Designing a nanobody against a Streptomyces ricin B lectin domain

Our target is a ricin B lectin domain-containing protein from an unclassified Streptomyces.

Here is the target sequence: MTAAGPASASDVDWQILTSDSGRPGGIAQWSGPDTFRVCDNQADGLRAWGRATWGSGSSTTLQDANGAGTCTTGHTNSLKAGVPLTMEICLRDGPTGPLRYCVTKTGKA

And here is our starting nanobody, numbered sequentially along the chain: QVQLQESGGGLVQPGGSLRLSCAASGSISSINLMGWYRQPPGKQREWVATIYNFGLRVYADSVKGRFAISRDNAKNTVYLQMNDLKPEDTAVYYCNALKNRVDSWGQGTQVTVSS

This is the structural model for those sequences.
């Protein structure tokens, strides 16, 4: 388990959800200064795939395939508040399937 | 499978409120997520809200700001507080639980919003 205990909604600066109809299959979350999380719900076999991008091409990619309702946590460099950060969240079938229902948003760290 | 029982539905005027309850068999702390769906007359079932076992809450855009999902682990119950109800909220509301990659469903409770 990569989650460091329950994350509350008040600890998440912003989040994006996959664009599938119904219960979103994937969630990407940012919590400054360095925490990027990808959560999934896999009732139909899809996994969540997410990417955070910052600076002039730095990025980190996560997949969460640990079972529905779980999250995988990763870290960026420590980012100052206000620095642009782009998150992308998608679903995919298996570890290498095509990315689907993708949503991308640029916000601030 | 988790057994689920909804309650709290009924007839309410527009602008009114209802609280739905969903009692689960067994501890909900071991259930990855629980939530609510609804099936309006003549339409497909649609997602309303989800709460994760670690407390994250997510909502469909159509109910955001009006509905609030919550849970009480001691009572093994999830709630949906529905405020500022509108005729388009009329539907059978189903409780859902996802455990071990399997969705379980309750029998449904009717909510009717009628002027």
């Amino acid at each position: 388990m990569t989650a460091a205990g329950p994350a509350s909604a008040s600890d998440v600066d912003w989040q994006i959800l996959t664009s599938d109809s119904g219960r979103p299959g994937g969630i990407a979350q940012w919590s400054g200064p360095d925490t990027f999380r990808v959560c999934d719900n896999q009732a139909d076999g899809l996994r969540a795939w997410g990417r955070a991008t910052w600076g002039s091409g730095s990025s980190t990619t996560l997949q969460d395939a640990n079972g529905a309702g779980t999250c995988t946590t990763g870290h960026t460099n420590s980012l100052k508040a206000g620095v642009p950060l782009t998150m992308e969240i998608c679903l995919r079938d298996g570890p290498t399937g095509p990315l689907r229902y993708c949503v991308t948003k640029t916000g601030k760290a | 499978q988790v057994q689920l029982q909804e309650s709290g539905g009924g007839l309410v005027q527009p602008g009114g409120s209802l609280r739905l309850s969903c009692a689960a068999s067994g501890s909900i702390s071991s259930i990855n997520l629980m939530g609510w769906y609804r099936q309006p007359p003549g339409k497909q079932r649609e997602w309303v809200a989800t709460i994760y076992n670690f407390g994250l809450r997510v909502y469909a855009d159509s109910v955001k700001g009006r509905f609030a999902i919550s849970r009480d682990n001691a009572k093994n119950t999830v709630y949906l507080q529905m405020n500022d109800l509108k005729p388009e909220d009329t539907a059978v509301y189903y409780c859902n639980a996802l455990k071990n990659r399997v969705d379980s469903w309750g029998q449904g409770t009717q909510v009717t919003v009628s002027s």

Every structure and every effect on binding I describe comes from computation, with no experiment behind it.

We begin with p.Asp103Glu, in the binder's CDR3, where the aspartate forms a salt bridge with the target's Arg23. Predicted affinity for this variant stays about the same. Glutamate keeps the bridge, while the pose shifts and the binder's Tyr52 meets the target's Asn41. There seems to be room for a longer acid but no advantage to it, so the starting design remains our incumbent, the best so far.

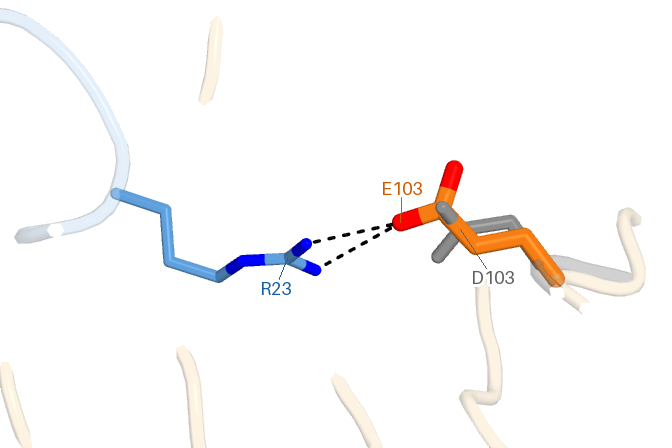
Here is p.Asp103Glu beside target Arg23, with the old binder laid onto the new pose, the old side chain gray, the new one orange and target residues blue. Dashes in these pictures mark polar contacts in a single prediction; the text counts only contacts that most of the models share.

The next step is p.Val58Asp, in CDR2. This valine only grazes the target's Gln15, Leu17 and Ile27. Against the incumbent, the mutation likely loses on binding, and by a wide margin. No reliable pose emerges, so we can only infer that a charge is costly beside the greasy leucine and isoleucine. We keep valine.

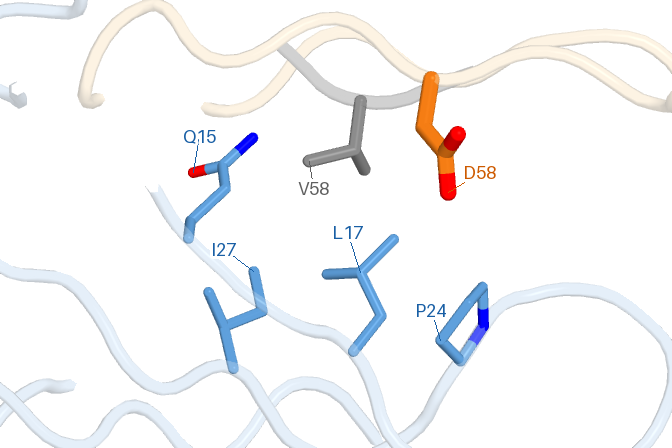
This is p.Val58Asp, with target Gln15, Leu17, Pro24 and Ile27.

Now we return to the aspartate that pairs with target Arg23 and try p.Asp103Tyr. Here the model expects binding to fall sharply, and it cannot place the binder with any confidence. Since glutamate is tolerated and a bulky, neutral ring is not, this position probably needs a negative charge to face the arginine. Aspartate stays.

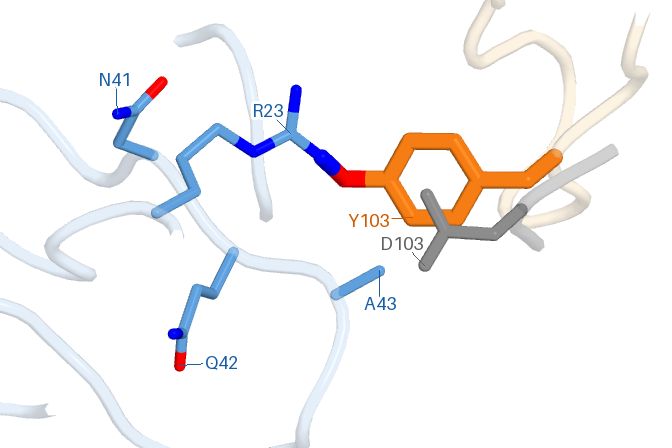
We see p.Asp103Tyr with target Arg23, Asn41, Gln42 and Ala43.

In CDR2, p.Tyr52Arg replaces a ring that rests against the target's Ile27 and Gly69. Predicted affinity goes down steeply. There is no trustworthy pose to inspect, but a flexible, positively charged side chain is plausibly a poor substitute for an aromatic ring on that nonpolar surface. The incumbent is unchanged.

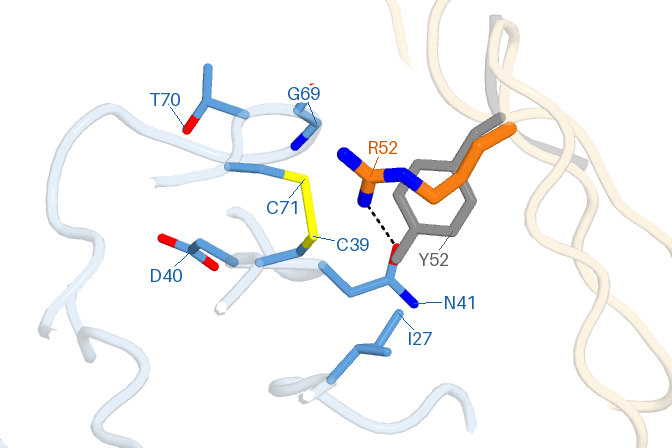
This view shows p.Tyr52Arg among target residues including Ile27, Asn41 and Gly69.

We move to CDR1 for p.Asn32Phe. The asparagine makes only glancing contact with the target's Ala68 and Gly69. Against the incumbent, this mutation likely wins on binding, by a lot. Phenylalanine lies against target Asn41, Gly69 and Cys71. The pose also shifts, bringing binder Tyr52, Phe54 and Val58 against target Asn41, Ile27 and Leu17, respectively. Glycine has no side chain and leaves its backbone accessible, so the ring probably covers a surface that asparagine left open. We carry this design forward as the incumbent.

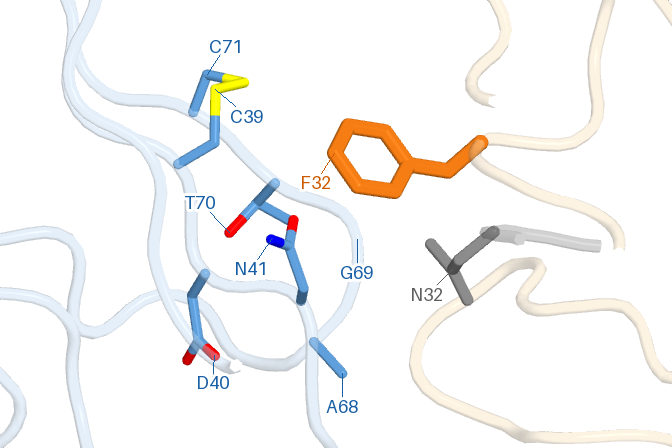
Here is p.Asn32Phe, with target residues including Asn41, Ala68, Gly69 and Cys71.

Next comes p.Leu98Pro, in CDR3, where leucine sits against the target's Asn41, Ala68 and Gly69. The model expects binding to fall a long way. Proline merely brushes target Arg23 and Ala68, and the pose shifts. Binder Asn96 loses its hydrogen bond to target Arg23, binder Arg101 loses its bond to the backbone of target Asn66, and binder Phe54 leaves target Ile27. Proline's constrained backbone may disturb the whole loop, so leucine stays.

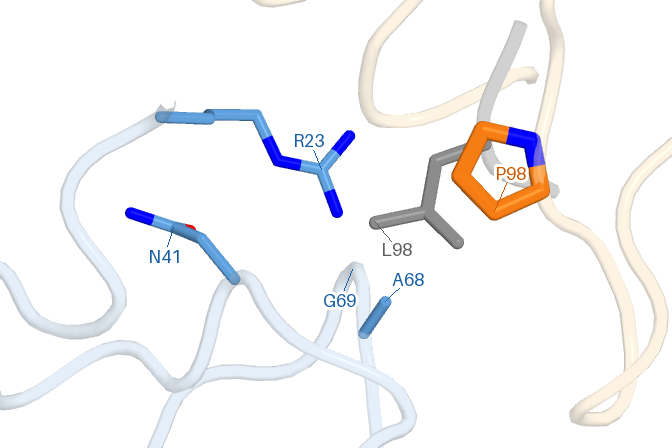
This is p.Leu98Pro, with target Arg23, Asn41, Ala68 and Gly69.

With p.Phe32Tyr, we add a hydroxyl to the CDR1 ring that covers target Asn41, Gly69 and Cys71. Predicted affinity is essentially unchanged. Tyrosine still touches Asn41 and Gly69 and now hydrogen-bonds to Asn41, but the Cys71 contact goes, as does one between binder Val58 and target Pro24. The new bond may simply offset the lost packing. We stay with phenylalanine.

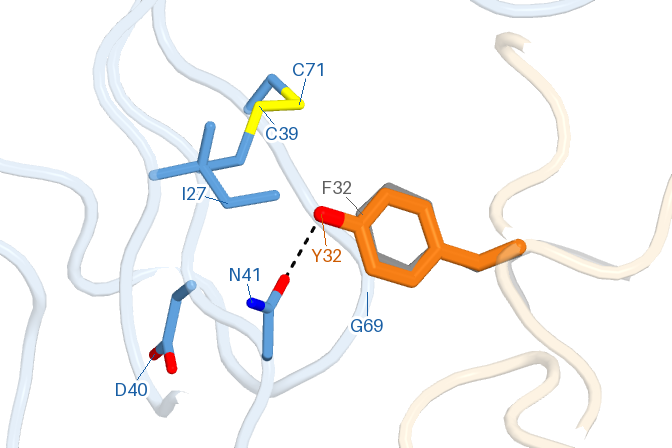
We see p.Phe32Tyr among target residues including Asn41, Gly69 and Cys71.

The reverse exchange in CDR2 is p.Tyr52Phe. In the incumbent, this tyrosine touches target Ile27 and Asn41 and hydrogen-bonds to the latter. Against that design, the mutation likely wins on binding. Phenylalanine keeps only the packing against Asn41, and binder Val58 loses contact with target Pro24, so the contacts do not explain the gain. Perhaps taking the hydroxyl out of water costs more than its bond repays. With the arginine result, this suggests that the ring is what counts. Our incumbent now carries Phe32 and Phe52.

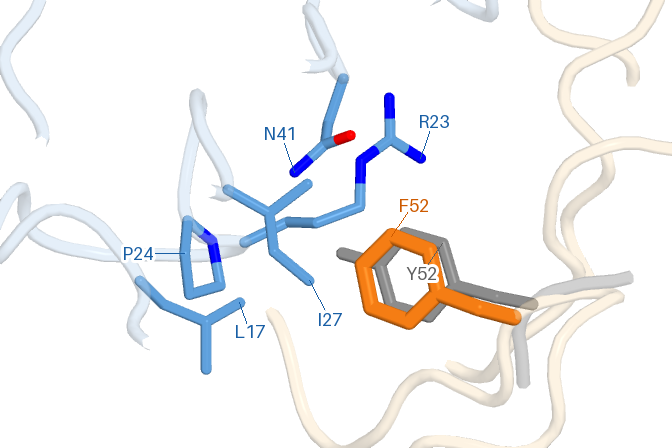
This view shows p.Tyr52Phe with target Leu17, Arg23, Pro24, Ile27 and Asn41.

Back in CDR3, p.Asn96Trp replaces an asparagine that hydrogen-bonds to the target's Arg23. The model expects binding to drop heavily, and it offers no dependable pose. Tryptophan lacks asparagine's hydrogen-bond-accepting oxygen and is probably too large for the space beside the arginine. We keep asparagine.

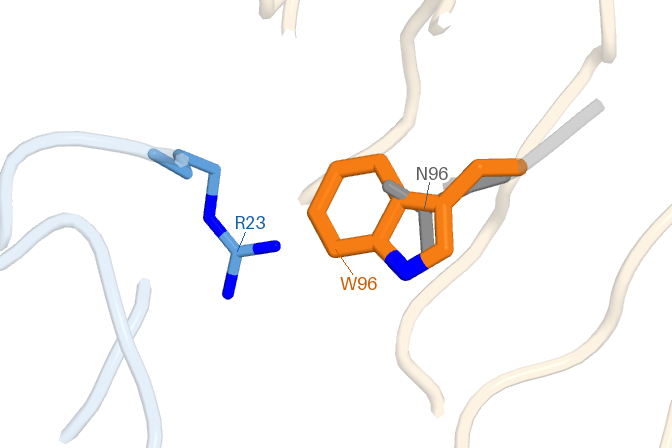
Here is p.Asn96Trp beside target Arg23.

Further along that loop is p.Arg101Tyr. The binder's arginine hydrogen-bonds to the backbone of target Asn66 and leans on Gly67. Predicted affinity stays about level. Tyrosine gives up the hydrogen bond, keeps Gly67 and reaches target Thr70. That looks like an even trade of a polar contact for packing, and the incumbent stands.

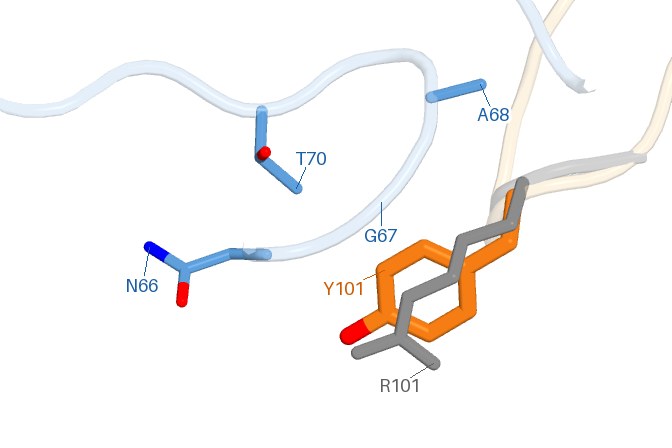
This is p.Arg101Tyr, with target Asn66, Gly67, Ala68 and Thr70.

Our next step is p.Phe32Ile. In the current incumbent, this CDR1 ring contacts target Cys39, Asn41, Gly69 and Cys71. Against that design, isoleucine likely loses badly on binding. It retains only Gly69, and the pose shifts. Binder Phe54 comes away from target Ile27, binder Leu98 from target Ala68, and binder Arg101 loses its bond to target Asn66. Being hydrophobic is apparently not enough, as a short side chain branched near the backbone seems unable to span this patch. Phenylalanine stays.

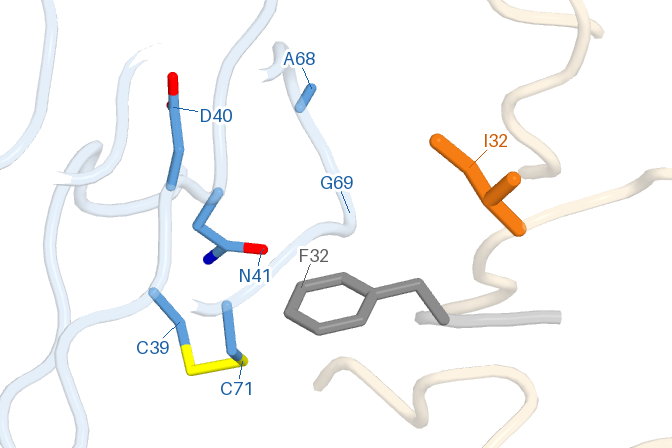
We see p.Phe32Ile with target residues including Cys39, Asn41, Gly69 and Cys71.

Next door in CDR1, p.Leu33Tyr changes a leucine that lies against the target's Arg23. The model expects a large fall in binding. Tyrosine both touches and hydrogen-bonds to Arg23, and binder Phe52 gains contact with target Ile27. But Arg23 loses its hydrogen bond to binder Asn96 and its salt bridge to binder Asp103, while binder Leu98 leaves target Asn41. The larger ring seems to win its own bond by displacing more valuable partners, so we keep leucine.

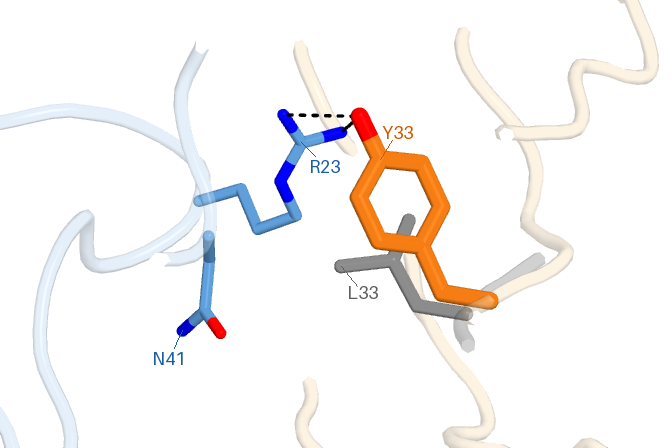
This view shows p.Leu33Tyr with target Arg23 and Asn41.

Now consider p.Phe54Leu, in CDR2, where the ring rests on the target's strand residues Ile27 and Gln29. Predicted affinity remains much the same. Leucine instead meets Ala4, Pro6 and Ala7, near the start of the target chain, and binder Phe32 picks up target Gly5, Pro6 and Thr70. One set of largely nonpolar contacts appears to substitute for another. The mutation is not carried forward.

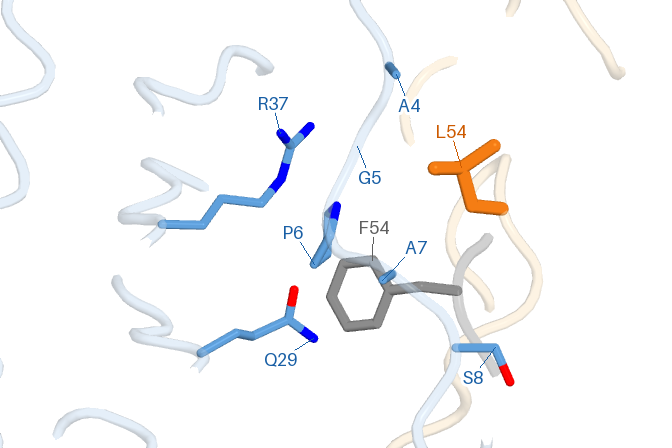
Here is p.Phe54Leu, with target residues including Ala4, Pro6, Ala7 and Gln29.

With p.Leu33Glu, we put an acid in place of the CDR1 leucine that touches target Arg23. Against the incumbent, it likely loses a great deal of binding, and no convincing pose is found. The arginine already has an acidic partner in binder Asp103, so another may add repulsion while removing nonpolar packing. Together with the tyrosine result, this points to a modest hydrophobic side chain here. Leucine stays.

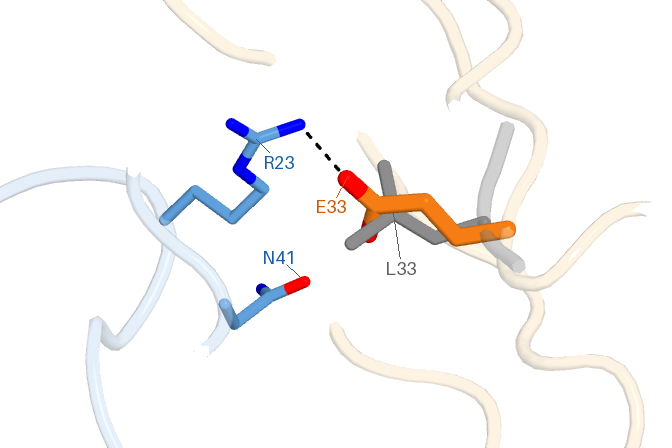
This is p.Leu33Glu beside target Arg23 and Asn41.

Then we try p.Phe32Leu, again replacing the ring that spans target Cys39, Asn41, Gly69 and Cys71. The model expects binding to fall. Leucine touches target Gly69, Thr70 and Cys71 but misses Cys39 and Asn41, although binder Leu33 now reaches Asn41. The loss is milder than with isoleucine, plausibly because leucine covers more of the patch. We keep the ring.

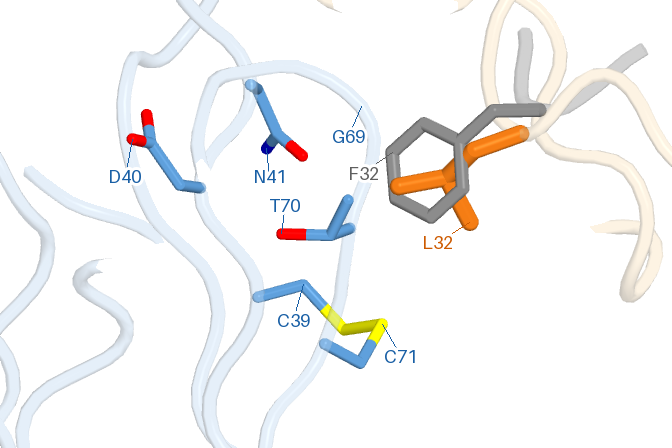
We see p.Phe32Leu with target residues including Cys39, Asn41, Gly69, Thr70 and Cys71.

At the same position, p.Phe32Arg puts a positive charge where phenylalanine meets target Cys39, Asn41, Gly69 and Cys71. Predicted affinity goes down sharply. The binder adopts a different pose, with arginine hydrogen-bonding to the backbone of target Ala68 and lying along Gly69 and Thr70. Length and a hydrogen bond apparently cannot replace a neutral aromatic face, and the incumbent stands.

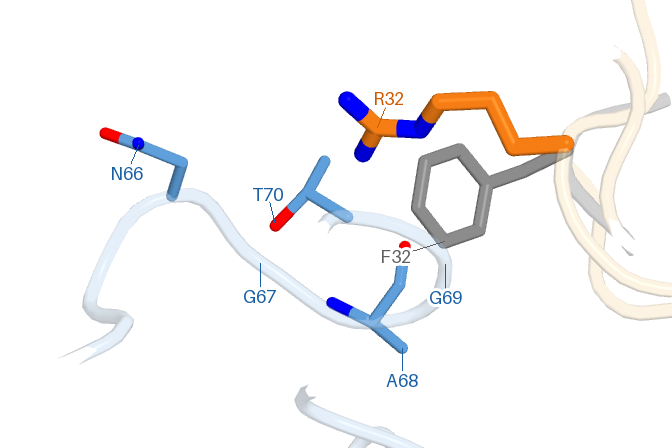
This view shows p.Phe32Arg with target Asn66 through Thr70, the old binder laid onto the new pose.

The best design overall therefore carries p.Asn32Phe and p.Tyr52Phe. It is predicted to bind far better than the starting nanobody, with moderate confidence in the modelled interface.

Here is its sequence: QVQLQESGGGLVQPGGSLRLSCAASGSISSIFLMGWYRQPPGKQREWVATIFNFGLRVYADSVKGRFAISRDNAKNTVYLQMNDLKPEDTAVYYCNALKNRVDSWGQGTQVTVSS

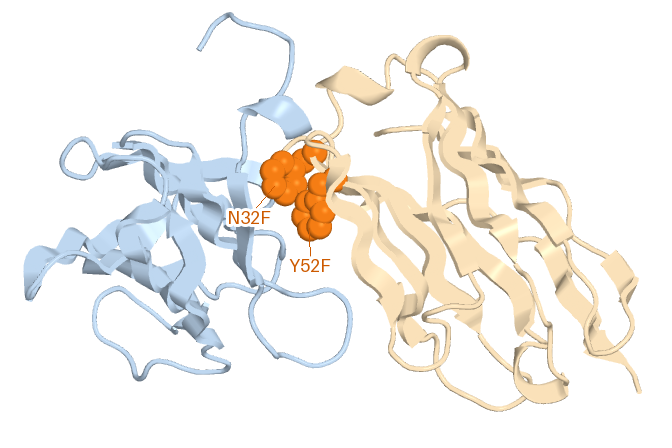
The whole final complex shows the target in pale blue, the binder in pale orange and the side chains that differ from the start as orange spheres.

So what does this target want from a binder? The predictions favor an aromatic ring at binder position 32, over the patch formed by target Cys39, Asn41, Gly69 and Cys71. Phenylalanine and tyrosine do about equally well there, leucine does worse, and asparagine, isoleucine and arginine do far worse. At binder position 52, also against target Asn41, they favor phenylalanine over tyrosine.

They also favor preserving the binder residues around target Arg23: an acid at 103, a small hydrogen-bonding side chain like asparagine at 96, and leucine at 33. Binder Trp47 and Thr50 touch that arginine too, and Leu56 meets target Gln15 and Leu17, but no step tests them. Leucine is worth keeping at binder position 98, while 54 accepts leucine and 101 accepts tyrosine.

What the predictions advise against is aspartate at 58, arginine at 32 or 52, glutamate at 33, proline at 98, and large rings at 33, 96 or 103. On this target, they favor well-fitted aromatic packing and an undisturbed network around Arg23 over simply adding hydrogen bonds.